Minibinder substitutions against a YwqK family antitoxin

The target was a toxin-antitoxin system YwqK family antitoxin from Flavobacteriales, possibly a single domain of it.

Target sequence: MALRELSAISLLLLSLISCNPAEQKKMIRYRLEDIRLENKNGMVFYRGRPFSGIVFSFYPGTEDTAEVIGFRKGREHGEWRKFFPGGKRSAQRFFDGGTKVKTMKEWWDNGHLKVSGSFLKGENNGEYKEWNKNGMLIRDMHYRLGYEEGSQKQFYDNGKIRSNYMMKNGKRYGLLGTKNCVNVTDRIFQK

Starting binder sequence: DEAILRYFRARWDRPPRRRSPEGEEAFQQLLSNLQAAIERSDDALLSLFLRQLEIEMLRYEKANQ

The two are predicted to dock like this:
């Protein structure tokens, strides 16, 4: 009886202790107003050493957070967040050692999404979307490692299609605001 | 963006006043941080170092009111 209850409590405590140690790591947080950072060709230094930590700042004369950004060994790492005055999110991106990864997002000050785009190895990869201030989709684009690939759509603010084409291996197919011909986009992308 | 650098240089120079060699060197370092972010097209560093420069400019301007 008592041994079973002790074992159950011990198993719960062990589960909690072993759960996700990387998320338990503390990063030192620095107020930007209180430190002086140097940028040496894209590597950030603090007190002459490559910087590791989280930097946050306020809008001048307020306690409204403006920006939060993480660094590891002088490179952007983890989450980058920006805010409107008053605390609503304005932007979010993710970095791995200075490389853009995961999904970036931007918002209008009314809380509607403005931009969403995915990255792989620092390049646009997968979906890219834009919305107007009323929440209407105005761009629906697709990328493969920095190049347009797949369905590409743009819309007027009223939701009517503005352009609609497919990109496959640098060639454009389908309707566009200009009349579509094979190989038009080859010249654009050869640059 | 060269226009951003010109803006902060003009703001640093107004009103005309004497600046110590240390003060001028510190300002040049702040501009250098921003220049490096511009040259690499690094939006996150651009945002960060614009904010650092604005913070220091406001402190300078307040101290010289």
């Amino acid at each position: 009886m008592a041994l079973r209850e002790l074992s159950a409590i011990s198993l719960l405590l062990l589960s909690l202790i072993s759960c996700n140690p990387a998320e338990q790591k503390k990063m030192i947080r620095y107020r930007l107003e209180d430190i002086r950072l140097e940028n040496k060709n894209g590597m950030v230094f603090y007190r002459g050493r490559p910087f590791s930590g989280i930097v946050f700042s306020f809008y001048p004369g307020t306690e409204d957070t403006a920006e939060v950004i993480g660094f590891r060994k002088g490179r952007e790492h983890g989450e980058w967040r920006k805010f409107f005055p008053g605390g609503k999110r304005s932007a979010q991106r993710f970095f791995d050692g200075g490389t853009k990864v995961k999904t970036m997002k931007e918002w209008w000050d009314n809380g509607h999404l403005k931009v969403s785009g995915s990255f792989l190895k620092g390049e646009n990869n997968g979906e890219y979307k834009e919305w107007n201030k009323n929440g209407m989709l105005i761009r629906d684009m697709h990328y493969r490692l920095g190049y347009e690939e797949g369905s590409q759509k743009q819309f007027y603010d009223n939701g009517k299609i503005r352009s609609n084409y497919m990109m496959k291996n640098g060639k454009r197919y389908g309707l566009l605001g200009t009349k579509n011909c094979v190989n038009v986009t080859d010249r654009i992308f050869q640059k | 963006d060269e226009a951003i650098l010109r803006y902060f240089r003009a703001r640093w120079d107004r009103p005309p006043r004497r600046r110590s060699p240390e003060g001028e060197e510190a300002f040049q370092q702040l501009l250098s941080n921003l220049q490096a972010a511009i040259e690499r097209s690094d939006d996150a560093l651009l945002s960060l170092f614009l904010r650092q420069l604005e913070i220091e400019m406001l402190r300078y301007e307040k101290a010289n009111q």

All structures and binding outcomes described here were computed predictions, not measurements.

Trial 1 made Leu45Arg and Ile55Val in helix 3 of the starting binder, the initial baseline. Leu45 had rested against target Gly42, Val44, Phe71 and Glu76, and Ile55 against target Leu32 and Glu33. The result was a large predicted loss. Arg45 formed a salt bridge with target Glu76 but left Phe71, Val55 no longer reached target Leu32, and binder Arg40 lost its hold on target Asn41 and Gly42. A charge in a mostly nonpolar patch was a plausible cause, though the shorter valine may have contributed.

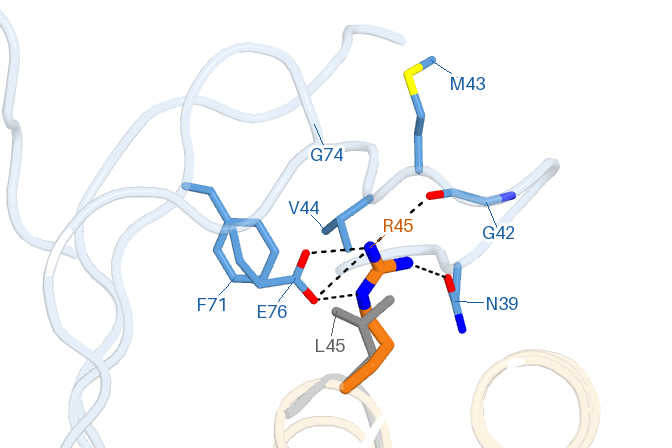
Leu45Arg is shown with the old side chain in gray, the new one in orange, and target residues including Val44, Phe71 and Glu76 in blue. Only one of the repeated predictions is pictured each time, with dashes for its possible hydrogen bonds; only those that persist from model to model count as bonds in the text.

Trial 2 combined Leu30Lys in helix 2 with Ser47Thr, Phe49Ile and Leu58Asp in helix 3. Leu30 had grazed target Arg36, and Ser47 had hydrogen-bonded to target Glu67 and Lys82. Phe49 had covered target Leu37, Glu38, Asn39 and Val44, while Leu58 had met target Pro60. A large predicted loss followed. The binder could not be placed reliably, so its new contacts were unknown. Shrinking the aromatic side chain and charging Leu58 may both have removed useful packing.

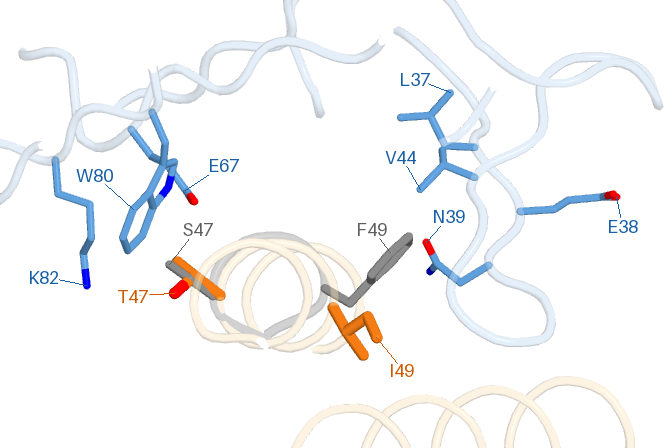
Phe49Ile and Ser47Thr are shown with target Leu37, Asn39, Val44, Glu67 and Lys82.

Trial 3 introduced Leu48Arg, Phe49Leu, Arg51Phe and Glu56Trp along helix 3. Leu48, next to Phe49, had touched target Leu32 and Phe71. Arg51 had lain against target Leu32 and Ala66, with a hydrogen bond to Ser57 and a salt bridge to Glu67, and Glu56 had paired with target Arg36. The predicted loss was large, and no dependable complex emerged. Putting a charge against nonpolar residues while removing salt bridges probably mismatched both kinds of surface.

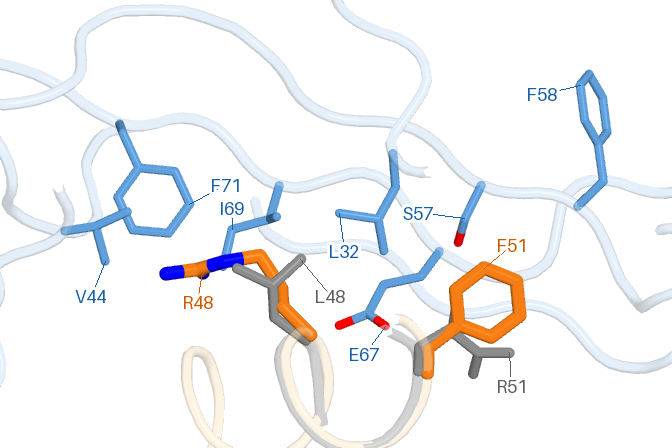
Arg51Phe and Leu48Arg are overlaid on the baseline pose, with target Leu32, Ser57, Glu67 and Phe71.

Trial 4 paired Asn33Asp in helix 2 with Ser47Thr. Asn33 had hydrogen-bonded to the backbone of target Leu37 and Asn39, and Ser47 to target Glu67 and Lys82. This gave a predicted loss. Asp33 kept the bonds to target Asn39 but not Leu37, and Thr47 merely leaned on target Glu67. Aspartate lacks the donor group of asparagine, and the extra methyl of threonine may have turned its hydroxyl away from its partners. Either substitution could have been responsible.

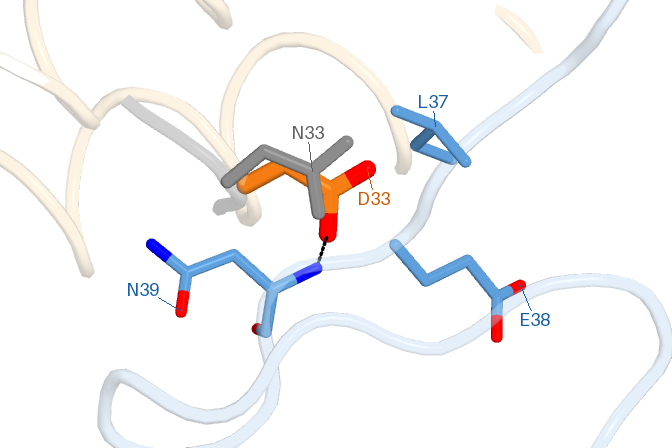
Asn33Asp is shown beside target Leu37, Glu38 and Asn39.

Trial 5 tested Ala36Arg in helix 2 with Asp43Tyr, Phe49Trp and Arg51Val in helix 3. Ala36 and Phe49 had both contacted target Asn39, while Asp43 and Arg51 had formed salt bridges with target Arg93 and Glu67, respectively. Together they produced a large predicted loss, with the binder's position left uncertain. The missing charge pairs and the extra bulk around target Asn39 were both possible causes.

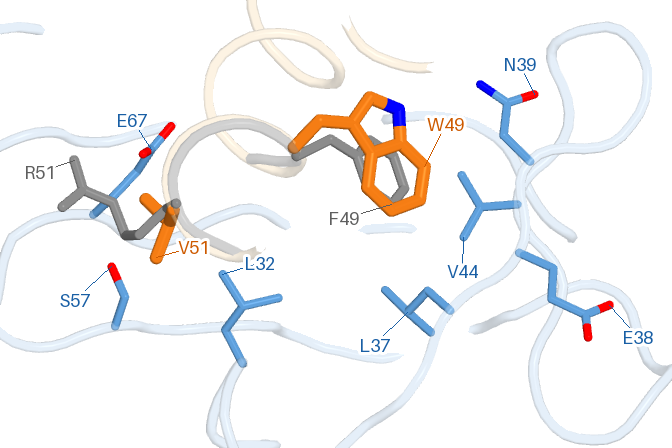
Arg51Val and Phe49Trp are shown with target Leu32, Leu37, Asn39, Ser57 and Glu67.

Trial 6 comprised Asn33His, Leu45Trp, Phe49Leu and Arg51Leu. Asn33 had bonded to the target backbone, Leu45 and Phe49 had shared target Val44, and Arg51 had paired with target Glu67. The outcome was a large predicted loss, without a trustworthy arrangement to inspect. Tryptophan may have been too big for the space at binder position 45, and leucine could not replace the polar interactions of Arg51.

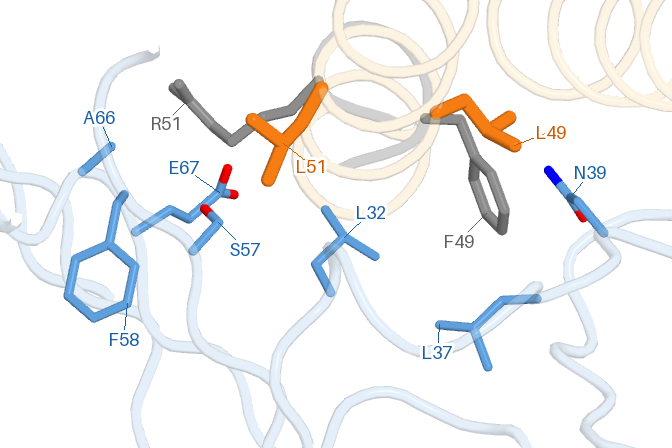
Arg51Leu and Phe49Leu are overlaid on the baseline pose, with target Leu32, Leu37, Asn39, Ser57 and Glu67.

Trial 7 made Asp43Phe, Leu45Gln, Arg51Glu and Gln52Arg, all in helix 3. Asp43 and Arg51 had supplied salt bridges, Leu45 had sat against target Val44 and Phe71, and Gln52 had touched target Leu32 and bonded to the Leu37 backbone. The set brought a large predicted loss. No reliable contacts could be read, but reversing the charge at binder position 51 would be expected to repel target Glu67, one of several possible penalties.

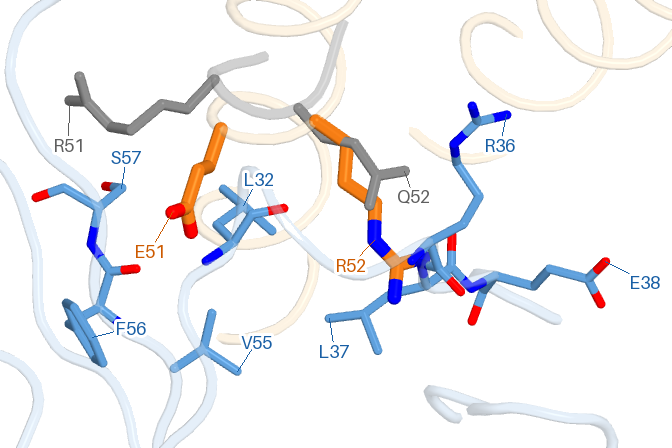
Gln52Arg and Arg51Glu are overlaid on the baseline pose, with target Leu32, Arg36, Leu37 and Ser57.

Trial 8 replaced neighboring acids with amides through Asp42Gln and Asp43Asn. Asp42, in the loop before helix 3, had been near the like charge of target Glu76, and Asp43 had paired with target Arg93. A predicted loss resulted. The Gln42 backbone now bonded to target Arg93, Asn43 only brushed target Trp80, and binder Gln29 and Asn33 came off target Glu38. Giving up the salt bridge may have cost more than easing the repulsion returned.

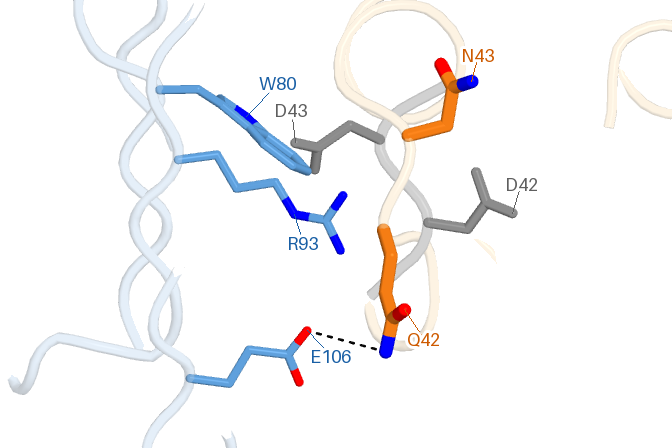
Asp42Gln and Asp43Asn are shown with target Trp80, Arg93 and Glu106, with the old binder overlaid on the new pose.

Trial 9 brought together Ala36Asp, Phe49Ser, Arg51Ser and Gln52Ile. Ala36 and Phe49 had lain against target Asn39, while Arg51 and Gln52 had touched target Leu32 and made hydrogen bonds nearby. The variant showed a large predicted loss and had no well-defined placement. The small serines probably left much of the surface under binder Phe49 and Arg51 uncovered, although the other substitutions could also have mattered.

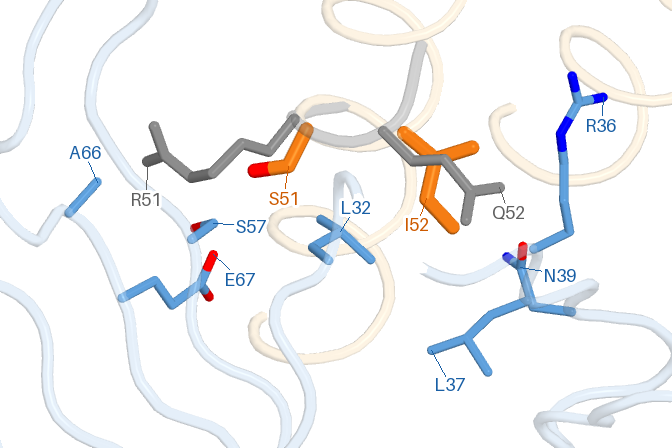
Arg51Ser and Gln52Ile are shown with target Leu32, Leu37, Ser57 and Glu67.

Trial 10 introduced Asp43Glu and Arg59Glu in helix 3. Asp43 had formed the salt bridge to target Arg93, and Arg59 had hydrogen-bonded to the backbone of target Glu33. The pair gave a predicted gain, and both entered the baseline. Glu43 kept the salt bridge, whereas Glu59 made no lasting contact. Binder Gln52 picked up bonds to the backbone of target Leu32 and Ile35, while binder Leu45 and Phe49 shed some packing. The longer acid may have let the helix settle differently, but neither substitution was tested alone.

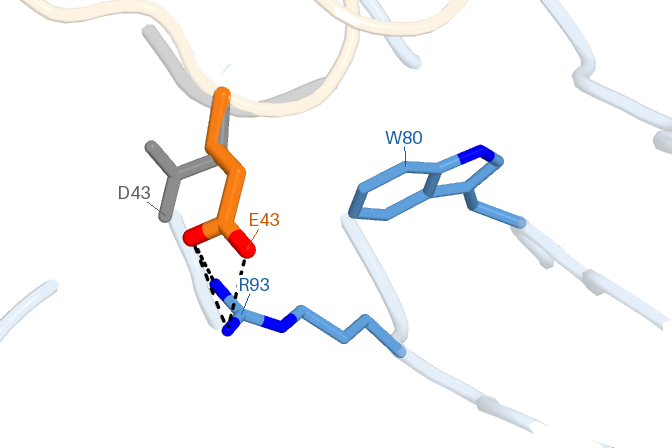
Asp43Glu is shown beside target Trp80 and Arg93.

Trial 11 applied Asn33His, Ala44Glu, Leu45Met and Glu56Gln to this baseline. Asn33 had bonded to target Leu37 and Asn39, and Ala44, early in helix 3, had nestled against target Glu76, Trp80 and Phe95. Leu45 had touched target Gly42, Val44 and Phe71, and Glu56 had paired with target Arg36. The prediction was a large loss. Glu44 gained a salt bridge to target Arg93 but sat near the like charge of Glu76. Met45 retained the leucine's contacts, His33 lost the bond to target Leu37, and Gln56 scarcely reached target Arg36. Repulsion or crowding at binder position 44 was a plausible contributor, as was the loss of binder Arg40's bond to target Asn41.

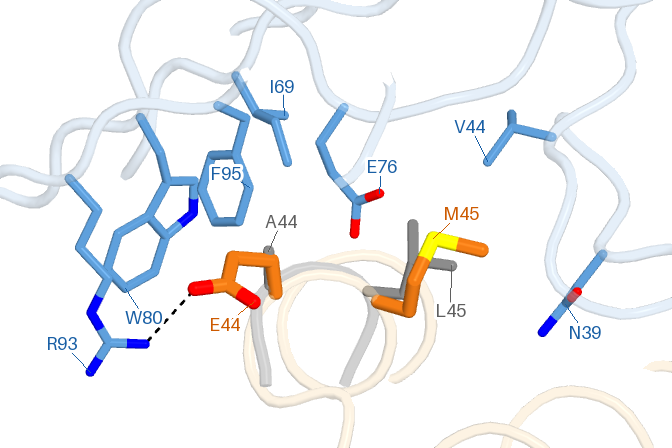
Ala44Glu and Leu45Met are shown with target Val44, Glu76, Trp80, Arg93 and Phe95.

Trial 12 combined Glu2Phe, Ala36Thr, Ala44Ser and Glu56His. Glu2, near the binder's N terminus, had made no persistent contact, and Ala36 had only skimmed target Asn39 and Asn41. Ala44 had faced target Glu76, Trp80 and Phe95, and Glu56 had paired with target Arg36. A predicted gain followed, and all four were carried into the baseline. Thr36 packed against target Asn39 and Asn41, and Ser44 hydrogen-bonded to target Glu76 while staying against the aromatic rings. Neither Phe2 nor His56 engaged the target consistently. The modest enlargements at positions 36 and 44 seemed the likeliest explanation, though neither was isolated.

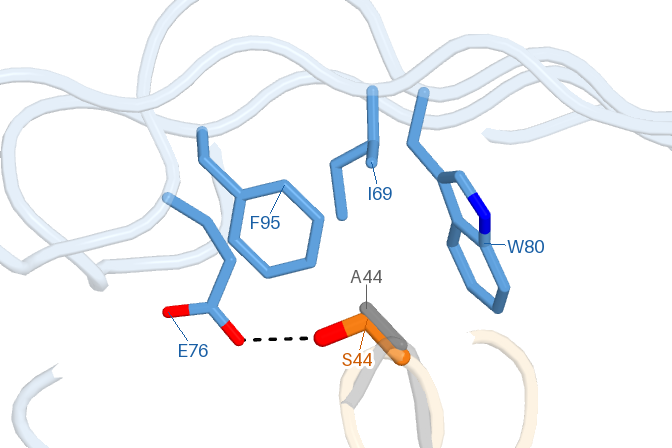
Ala44Ser is shown among target Ile69, Glu76, Trp80 and Phe95.

Trial 13 made Asn33Ser and Ala63Leu. Asn33 had bonded to target Leu37 and Asn39 and touched Glu38, while Ala63, late in helix 3, had no regular partner. Predicted binding was essentially unchanged, and the baseline was kept. Ser33 held on to target Asn39 alone, Leu63 stayed free, and binder Ala26 and Gln29 gained contacts with target Arg36. These may have offset what was lost. The bond to target Leu37 thus appeared dispensable here, suggesting that the loss in trial 4 owed more to the added charge or to Ser47Thr.

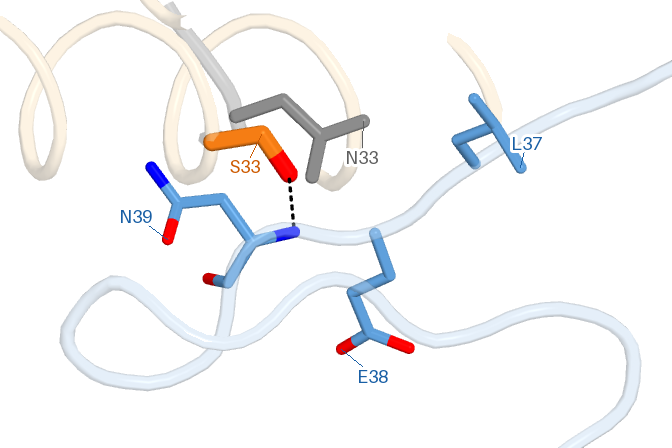
Asn33Ser is shown beside target Leu37, Glu38 and Asn39.

Trial 14 tested Thr36Asn, Ser44Gln, Leu45His and Phe49Ser. Thr36 had touched target Asn39 and Asn41, and Ser44 had bonded to target Glu76. Leu45 had covered target Val44 and Phe71, and Phe49 target Leu37 and Asn39. This led to a large predicted loss, with no credible binding geometry. Polar replacements for Leu45 and Phe49 probably weakened the nonpolar center of the interface, and glutamine may have crowded the serine's site.

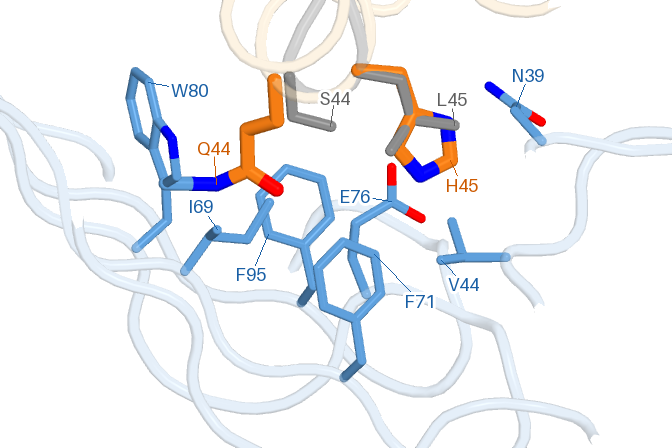
Leu45His and Ser44Gln are shown with target Val44, Phe71, Glu76, Trp80 and Phe95.

Trial 15 paired Asp42Asn with Gln52His. Asp42 had made glancing contact with target Gly42, and Gln52 had rested on target Leu32 and bonded to the backbone of Leu32 and Ile35. The prediction showed no appreciable gain or loss, so neither was retained. Asn42 hydrogen-bonded to target Glu76, while His52 kept target Leu32 but not Ile35. Binder Ile55 gained contact with target Glu33, and binder Arg40 lost a bond to target Asn41. These small changes may have cancelled out.

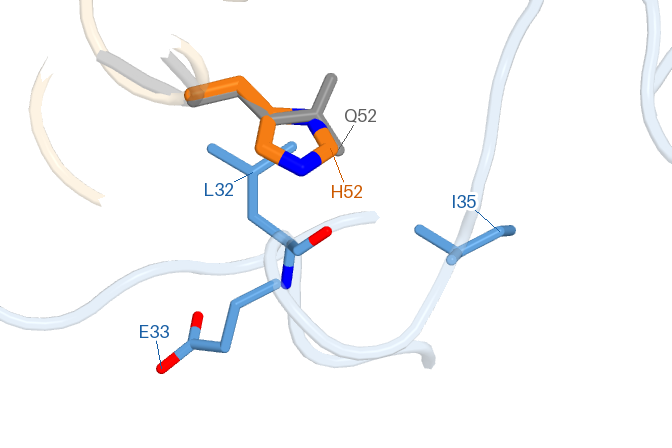
Gln52His is shown beside target Leu32, Glu33 and Ile35.

Trial 16 combined Asn33Ser with Glu59Arg, which restored the starting arginine. Asn33 had bonded to target Leu37 and Asn39, and Glu59 had hardly touched target Glu33. Predicted binding stayed about level, and the baseline stood. Ser33 behaved as in trial 13, and Arg59 regained its bond to the backbone of target Glu33. The charge at binder position 59 seemed to matter little, which pointed tentatively to Asp43Glu in trial 10.

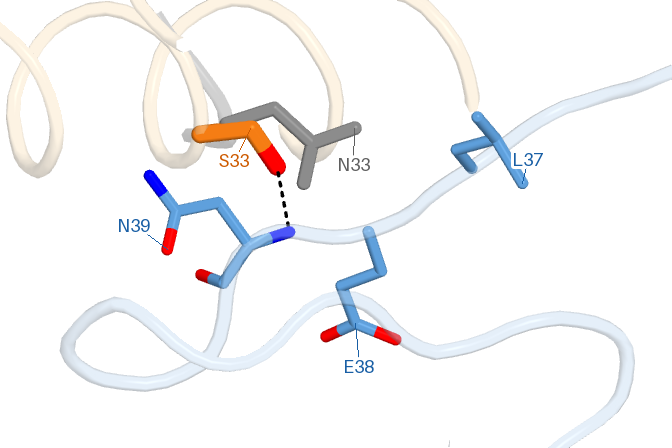
Asn33Ser is shown with target Leu37, Glu38 and Asn39.

The best design overall was that of trial 12, a predicted gain over the start with a confidently modelled interface. It carried Glu2Phe, Ala36Thr, Asp43Glu, Ala44Ser, Glu56His and Arg59Glu.

Final binder sequence: DFAILRYFRARWDRPPRRRSPEGEEAFQQLLSNLQTAIERSDESLLSLFLRQLEIHMLEYEKANQ

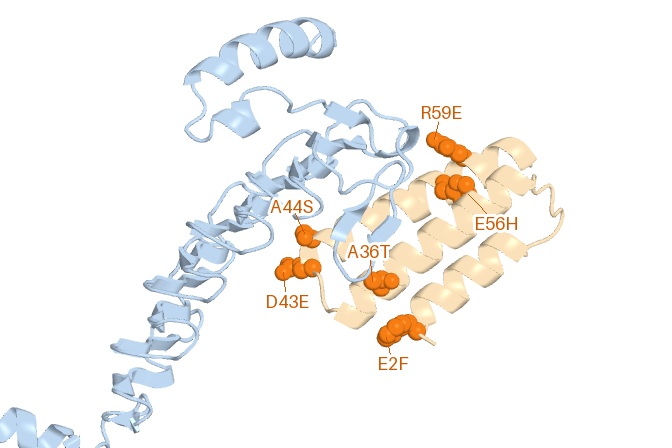
The whole final complex is shown with the target in pale blue, the binder in pale orange and the side chains that differ from the start as orange spheres.

The predictions favored a binder whose helix 3 presented a nonpolar center: Leu45 on target Val44 and Phe71, Leu48 on target Leu32, Ile69 and Phe71, and Phe49 on target Leu37 and Asn39. Around it, they favored an acid at binder position 43 for target Arg93, small hydroxyl side chains at 44 for target Glu76 and at 47 for target Glu67 and Lys82, and arginine at 51 for target Glu67. Glutamine or histidine at 52 bonded to the target backbone, and Leu58 covered target Pro60. On binder helix 2, asparagine or serine at 33, threonine at 36 and arginine at 40 held the target stretch from Asn39 to Gly42. The starting contacts of binder positions 56 and 59 appeared expendable.

The predictions disfavored variants that removed the acid at binder position 43, put threonine at 47, placed a long side chain at 44, or brought charge into the nonpolar center. Every variant that replaced binder Leu45, Leu48, Phe49 or Arg51 suffered a large predicted loss. Those substitutions always came with others, so the evidence supported preserving the group without establishing the share of each residue.